# Editing a nanobody against a FimD/PapC C-terminal domain protein

The target is a FimD/PapC C-terminal domain-containing protein from Enterobacteriaceae, and the sequence shown may be just one domain of it: VLLAVKMADGGIPPMGAEVMNSEGAVIGMVGQGGQVYARISTPSGSLLVRWGKGANRRCRVPYQFDMHSPENVIYLTTTCERK

The binder is a 118-residue nanobody (VHH), which starts as: QVQLVETGGGLVQAGGSLRLSCATSGFTGSPDFMGWYRQAPGKERELVASIILGGFINYADSVKGRFTISRDNAKNTISLEMNSLKPDDTAVYYCNIGDFNHPGKRNWGQGTQVTVSS

Structure prediction before any mutation:
Amino acid sequence: VLLAVKMADGGIPPMGAEVMNSEGAVIGMVGQGGQVYARISTPSGSLLVRWGKGANRRCRVPYQFDMHSPENVIYLTTTCERK
Amino acid sequence: QVQLVETGGGLVQAGGSLRLSCATSGFTGSPDFMGWYRQAPGKERELVASIILGGFINYADSVKGRFTISRDNAKNTISLEMNSLKPDDTAVYYCNIGDFNHPGKRNWGQGTQVTVSS
């Protein structure tokens, strides 16, 4: 799954940031241009994008997908909210 | 245990080229992540190029258009071709590979020094 992500202030998460599911497991990584590459096994939830310690080095991405899609890669534009 | 050996660094003039190689051993299967990092003195290690999920290639803005990451089809070798080198590219370069779900298996090699003189 590929998500195009932008923070509310117009910035993007840095390349190499870790992407975690709600259980805390690392399931992906941020590539160039704020693109999130992740292995997602549930049709909806929230991802934590983290590149350091503290609230200023993380943001959360809510998602909802149709898991019956025939595509191997799903492209969505969404917002990563600092929390 | 995954072992990583970086080679190919050296001293070059600005505008020159180098090709780095990363020999990997001990890894089985297809990694989720293959990448090149660099670290200059007094700075944090930064990711400059990656191959994600076996095919998604990404570059840091500072190297885009100048660096090319590739994987040898014979496996166990990851390369970084660096062209149009600048003094700001001076750093120790490290490769890394692994699966996302195993963060404790992130082993760094010795790195290879790249020095670009003006």

Residues are numbered sequentially along each chain, not by an antibody scheme. Every structure and outcome here is computed, with no experimental confirmation.

The site is made mostly of target strands. In the starting model, the binder's CDR2 covers much of it: Ile52, Phe56 and Asn58 surround target Tyr37, Leu53 lies against target Arg39, and Asn58 and Tyr59 hydrogen-bond to target Gln32. In CDR1, Asp32 forms a salt bridge with Arg39 and Phe33 touches target Met29. Phe100 of CDR3 lies along target Val26 to Met29, while framework Leu47 meets target Met15.

Each mutant is made from the best design so far, the incumbent, and compared with it.

## 1. I57L/N58H

The CDR2 pair I57L/N58H ranks worse than the starting design. Binder Ile57 only grazes target Gln32, but Asn58 touches target Met15, Gly31, Gln32 and Tyr37, and hydrogen-bonds to both Tyr37 and the Gln32 backbone. The mutant has no reliable pose, so its contacts cannot be read. A histidine ring may fit poorly where the small amide sits, though the two edits cannot be separated.

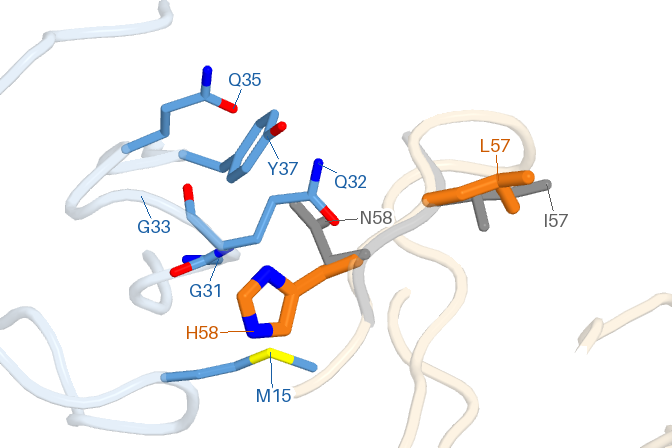
I57L/N58H laid onto the earlier design's pose near target Met15, Gly31, Gln32 and Tyr37, with old side chains gray, new ones orange and target residues blue. The close-ups each come from a single predicted structure, whose polar contacts are dashed; the text goes by what most predictions agree on, which may be fewer bonds.

## 2. L53Y/Y59H

With L53Y/Y59H, also in CDR2, the design ranks worse, and the model cannot place it with confidence. Binder Leu53 rests against target Arg39 in the incumbent, and tyrosine brings a larger ring with a polar tip. Binder Tyr59 bonds to target Gln32 through its backbone, which histidine could in principle do too. Either edit might be responsible.

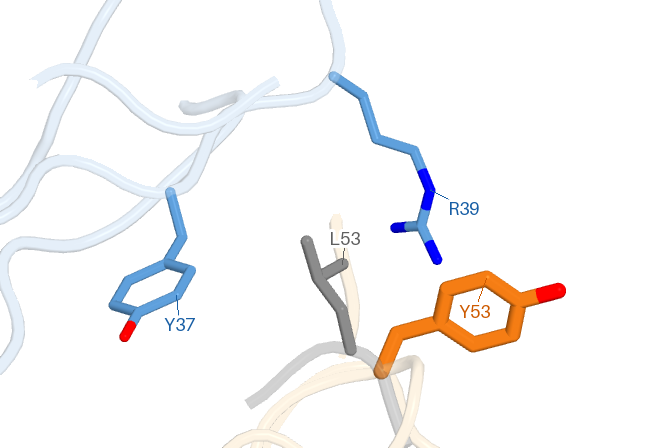
L53Y laid onto the earlier design's pose, beside target Tyr37 and Arg39.

## 3. L53E

L53E on its own ranks worse. A glutamate beside target Arg39 looks like a chance for a salt bridge, yet no dependable pose emerges. Arg39 already pairs with binder Asp32, and arginine also offers a hydrocarbon stem and a flat face for packing. Leu53 probably suits those surfaces better than a second acid does.

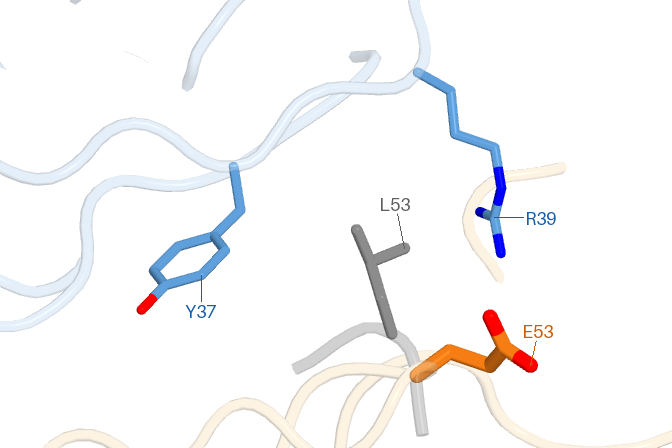
L53E laid onto the earlier design's pose, next to target Tyr37 and Arg39.

## 4. F56I

The CDR2 edit F56I also ranks worse. Binder Phe56 lies against target Tyr37 and Val73, whereas the isoleucine mutant has no well-defined placement. Both side chains are hydrophobic, so the likely difference is shape: a short, branched chain cannot reproduce the reach and flat face of a ring.

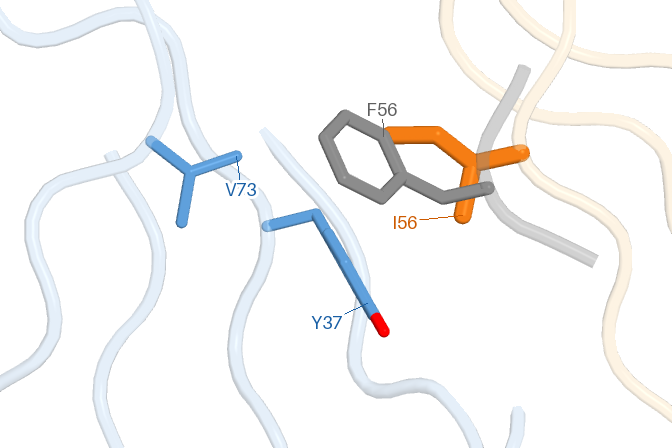
F56I with target Tyr37 and Val73.

## 5. G55I

G55I, in CDR2, ranks far better and becomes the incumbent. Binder Gly55 makes no lasting contact with the target, while Ile55 reaches target Leu2. Its neighbors gain as well: binder Ile52 adds target Met29, and Leu53 adds Leu2 and Tyr37. Binder Asn58 gives up target Met15.

The isoleucine plausibly extends the hydrophobic face of CDR2 onto an unused nonpolar patch. Replacing glycine may also restrict the loop's flexibility, which would help explain why the gains spread beyond the edited position.

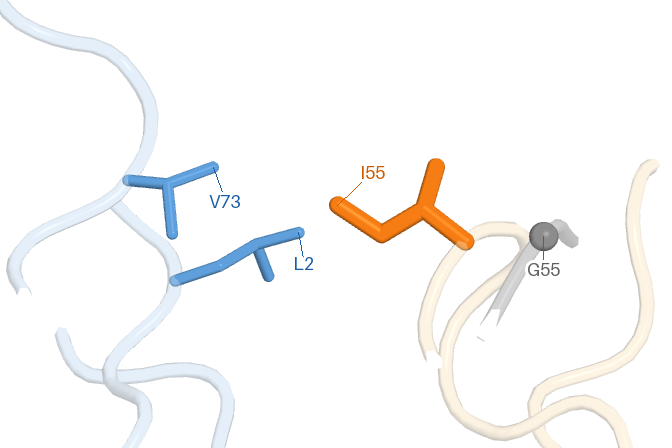
G55I with target Leu2 and Val73.

## 6. F33V/I57Q

Combining edits in CDR1 and CDR2, F33V/I57Q ranks worse than the new incumbent. Binder Val33 still touches target Met29, as Phe33 does, and Gln57 brushes target Gln32 as lightly as Ile57. The contacts therefore do not explain the drop. Valine may cover less of the methionine, but neither edit is tested alone.

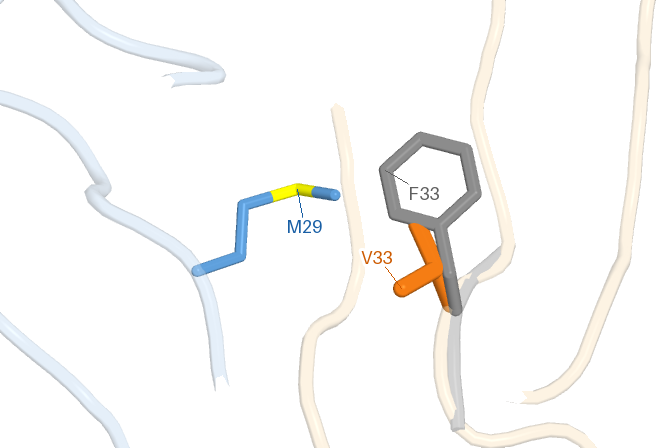
F33V beside target Met29.

## 7. L53D

L53D ranks far worse. In this incumbent, binder Leu53 nestles among target Leu2, Tyr37, Ala38 and Arg39, and with aspartate the model finds no convincing pose. Burying a short carboxylate there would mean stripping away its water in largely nonpolar surroundings. Together with L53E, this suggests that position 53 needs hydrophobic packing, despite the positive charge next door.

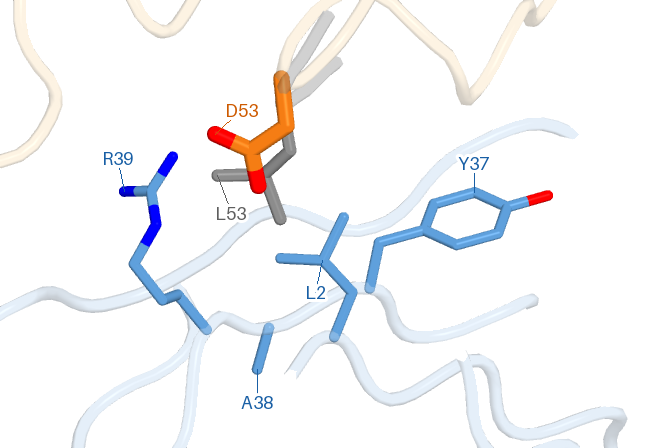
L53D laid onto the earlier design's pose, among target Leu2, Tyr37, Ala38 and Arg39.

## 8. F100L

In CDR3, F100L leaves the design ranking worse. Binder Phe100 spans target Val26, Ile27, Gly28 and Met29, but Leu100 reaches only the last two. Because glycine has no side chain, Gly28 leaves a stretch of backbone open for a flat ring to lie on. Leucine keeps the hydrophobic character but seems too small to cover the whole strip.

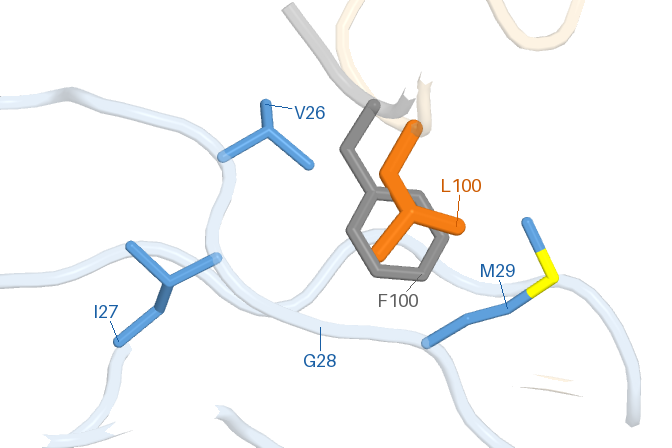
F100L alongside target Val26, Ile27, Gly28 and Met29.

## 9. F56M/Y59L

The double mutant F56M/Y59L ranks far worse and lacks a trustworthy pose. By now binder Phe56 touches target Leu2 and Ala4 as well as Tyr37 and Val73, and flexible methionine may fill that space less well than a rigid ring. That reading agrees with F56I. However, Y59L also changes the binder residue whose backbone bonds to target Gln32, so the loss cannot be assigned to position 56 alone.

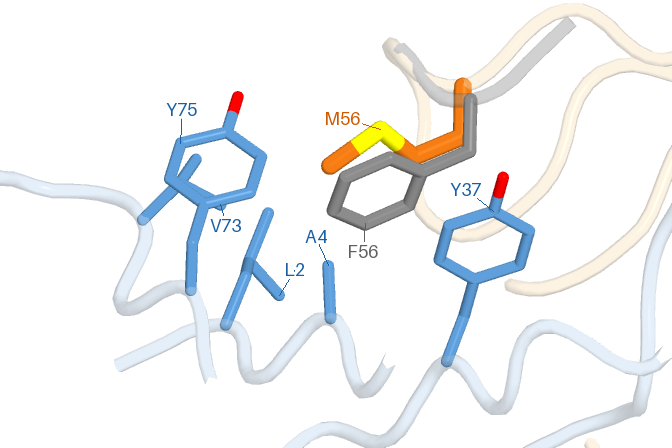
F56M with target Leu2, Ala4, Tyr37, Val73 and Tyr75.

## 10. D32G

A single CDR1 edit, D32G, ranks far worse. It removes the carboxylate with which binder Asp32 forms the interface's only salt bridge, to target Arg39, and the complex is no longer placed with any certainty. The charge pair probably helps fix the binder's orientation, although glycine could also loosen the loop. Compare the acids at position 53: where a charge sits seems to matter as much as its sign.

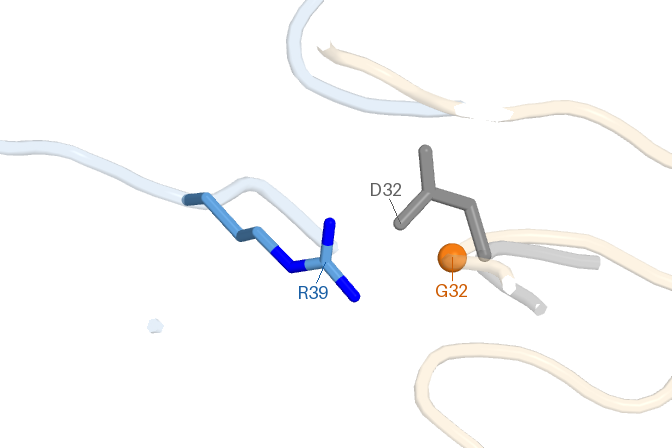
D32G opposite target Arg39.

## 11. S30R/M34A

S30R/M34A ranks better, and both CDR1 edits are carried forward. Neither binder position touches the target consistently, before or after, so contacts offer no explanation. Position 34 usually points into a nanobody's core, and a smaller residue there might shift the nearby Asp32 and Phe33. That is conjecture, and the gain belongs to the pair.

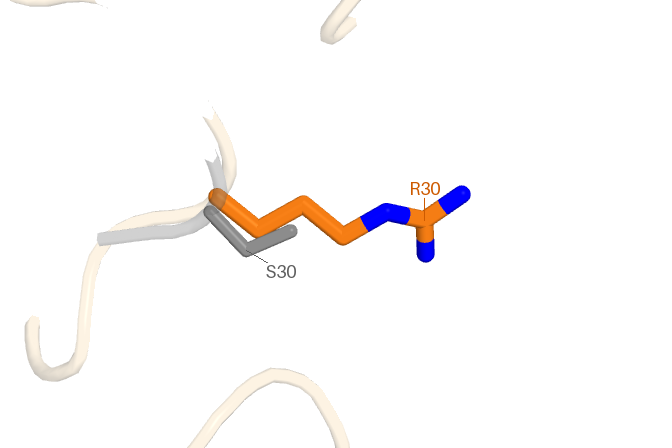
S30R, with no target residue close enough to be drawn.

## 12. G98F

G98F, in CDR3, ranks far worse. Binder Gly98 has no stable contact, and Phe98 gains target Val26 and Met29. Other contacts appear too: binder Leu47 with target Gly16, Asn58 with Met15, and Phe100 with Arg39. Meanwhile binder Leu53 loses target Leu2, Tyr37 and Ala38.

The ring appears to act as a wedge, shifting the binder at the expense of its CDR2 packing. As in G55I, a glycine becomes a large hydrophobic residue, but here the new contacts displace existing ones that seem to matter more.

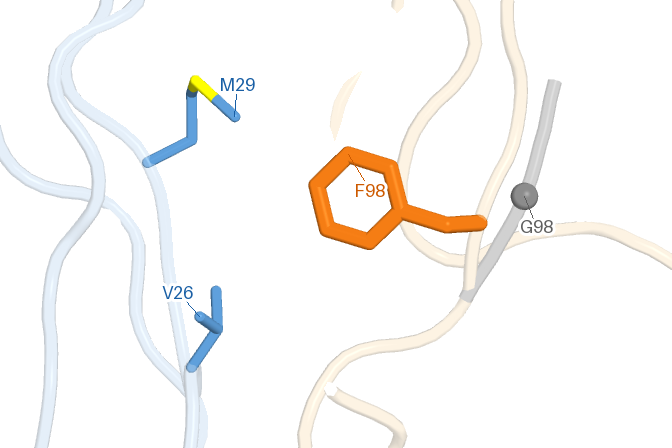
G98F beside target Val26 and Met29.

## 13. F56E

The F56E mutant ranks far worse, with no reliable placement on the target. It puts a charge where the binder's ring meets target Leu2, Ala4, Tyr37 and Val73, none of which can neutralize it. Isoleucine, methionine (with a second edit) and glutamate have now all fallen short here, which points to a need for both a nonpolar surface and an aromatic shape.

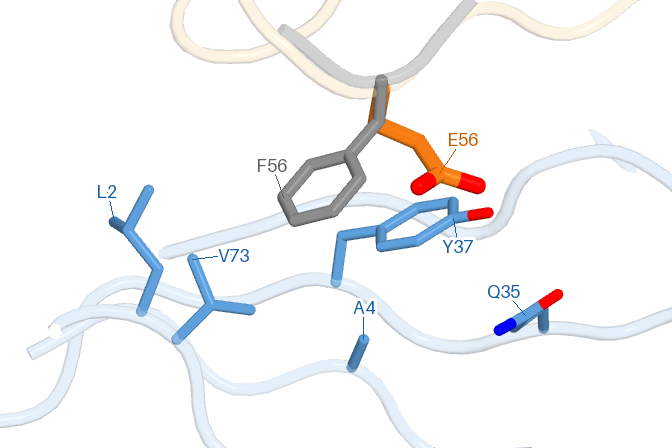
F56E laid onto the earlier design's pose, near target Leu2, Ala4, Tyr37 and Val73.

## 14. L53F/G98F

Together, L53F/G98F rank far worse. Binder Phe53 keeps target Tyr37, Ala38 and Arg39 but misses Leu2, and the formerly uninvolved position 98 now touches target Met29. Binder Ile55 and Phe56 also lose Leu2, and Ile52 loses Met29, while Asn58 picks up Met15.

Once more, CDR2 packing erodes with a ring at position 98. Since G98F alone produces a large drop, this mutant says little about the value of Phe53 itself.

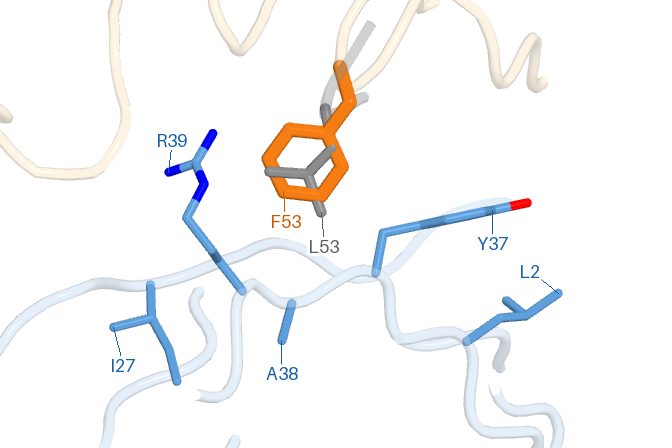
L53F with target Leu2, Tyr37, Ala38 and Arg39.

## 15. D32T/L53G

D32T/L53G ranks far worse, and its pose is unresolved. Both edits affect binder residues that meet target Arg39. Threonine cannot replace the charge of Asp32, and glycine removes the side chain that Leu53 sets against target Leu2, Tyr37, Ala38 and Arg39. The result fits the earlier losses at each position without showing which edit costs more.

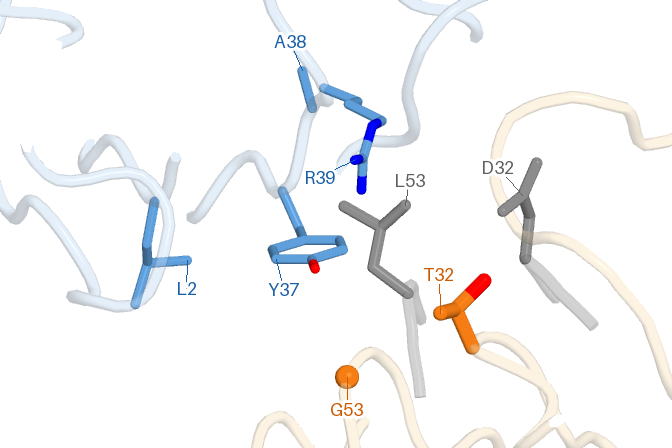
D32T/L53G near target Leu2, Tyr37, Ala38 and Arg39.

## 16. I57N/N58E

Next comes I57N/N58E, which ranks far worse. Binder Asn57 loses the faint contact of Ile57 with target Gln32. Glu58 keeps what Asn58 has in this incumbent, touching target Gly31 and Gln32 and bonding to the Gln32 backbone, and it adds packing and a hydrogen bond with target Tyr37. Binder Asp61 gains a hydrogen bond to Gln32, while the Tyr59 backbone loses its own.

These contacts do not readily explain so large a drop. Partly burying a charge or losing the backbone bond may contribute, as may the edit at 57. Extra hydrogen bonds are no guarantee of a better rank.

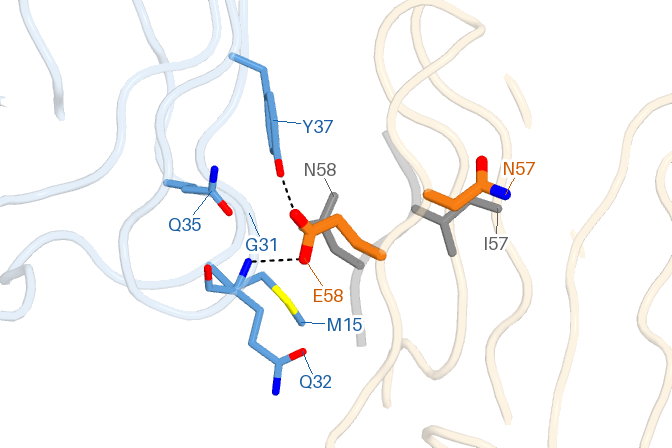
I57N/N58E with target Met15, Gly31, Gln32 and Tyr37.

## 17. L53F/H102E

L53F/H102E ranks better and takes over as the incumbent. Binder Phe53 touches target Leu2, Tyr37, Ala38 and Arg39, just as Leu53 does. In CDR3, neither His102 nor Glu102 stays in contact with the target. Binder Asn58 regains target Met15, while Ile55 and Phe56 let go of Leu2.

A phenyl ring could fill the space between Leu2, Tyr37 and Arg39 more fully than leucine, and unlike in mutant 14 it reaches Leu2. Still, an indirect effect of Glu102 cannot be excluded, so neither edit earns the credit alone.

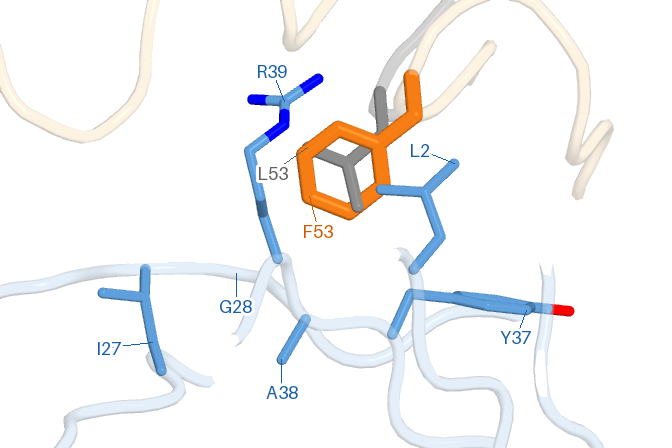
L53F among target Leu2, Tyr37, Ala38 and Arg39.

## 18. I52W

With I52W in CDR2, the design ranks far worse. Binder Ile52 fits between target Met29 and Tyr37, and the tryptophan mutant yields no credible pose. The indole is probably too bulky for a position already enclosed by the interface.

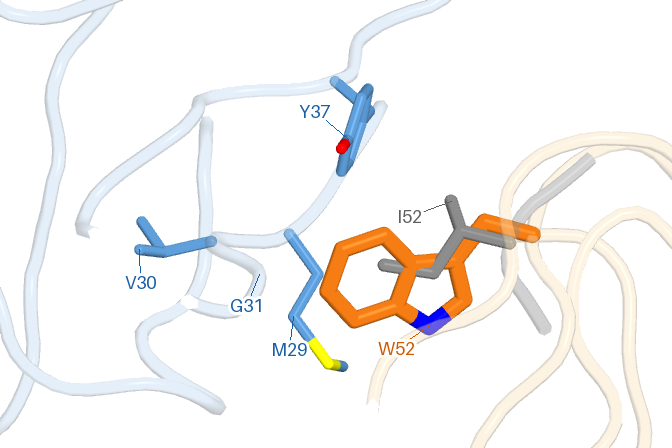
I52W with target Met29, Val30, Gly31 and Tyr37.

## What this target wants from a binder

The best design overall is mutant 17, which carries S30R/M34A/L53F/G55I/H102E. It ranks far better than the start and has a confidently predicted interface. Its sequence is: QVQLVETGGGLVQAGGSLRLSCATSGFTGRPDFAGWYRQAPGKERELVASIIFGIFINYADSVKGRFTISRDNAKNTISLEMNSLKPDDTAVYYCNIGDFNEPGKRNWGQGTQVTVSS

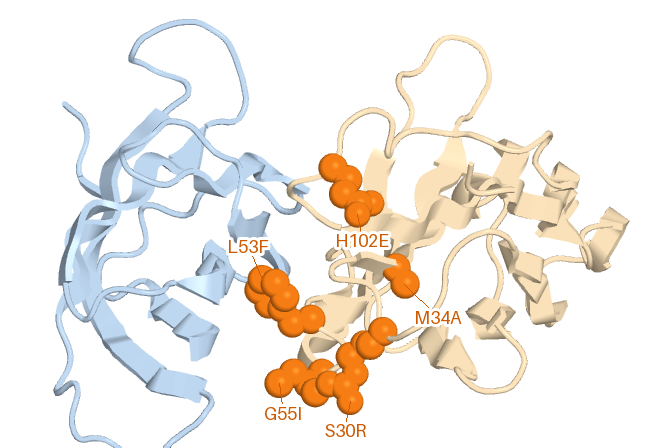
The whole final complex, with the target pale blue, the binder pale orange and side chains that differ from the start as orange spheres.

The predictions favor a hydrophobic CDR2 face around target Tyr37. On the binder, that means a compact isoleucine at 52, leucine or phenylalanine at 53 against target Leu2, Tyr37, Ala38 and Arg39, and phenylalanine at 56 against Ala4 and Tyr37. Isoleucine at 55 gives the one large gain traceable to a single edit, although its own contact with Leu2 is absent from the final model.

Around this core, they favor binder Asp32 paired with target Arg39, and the ring of Phe100 along target Val26 to Met29. Binder Phe33 on target Met29 and the hydrogen bonds from Asn58 and Tyr59 to target Gln32 also persist, though these positions are only ever edited in pairs. Binder Leu47 stays on target Met15 but is untested.

The predictions disfavor acids at binder positions 53 and 56, smaller aliphatic replacements for the rings at 56 and 100, loss of the charge at 32, and bulky aromatics at 52 or 98. Added bulk appears to help when it extends the existing packing, and to hurt when it pushes CDR2 out of place.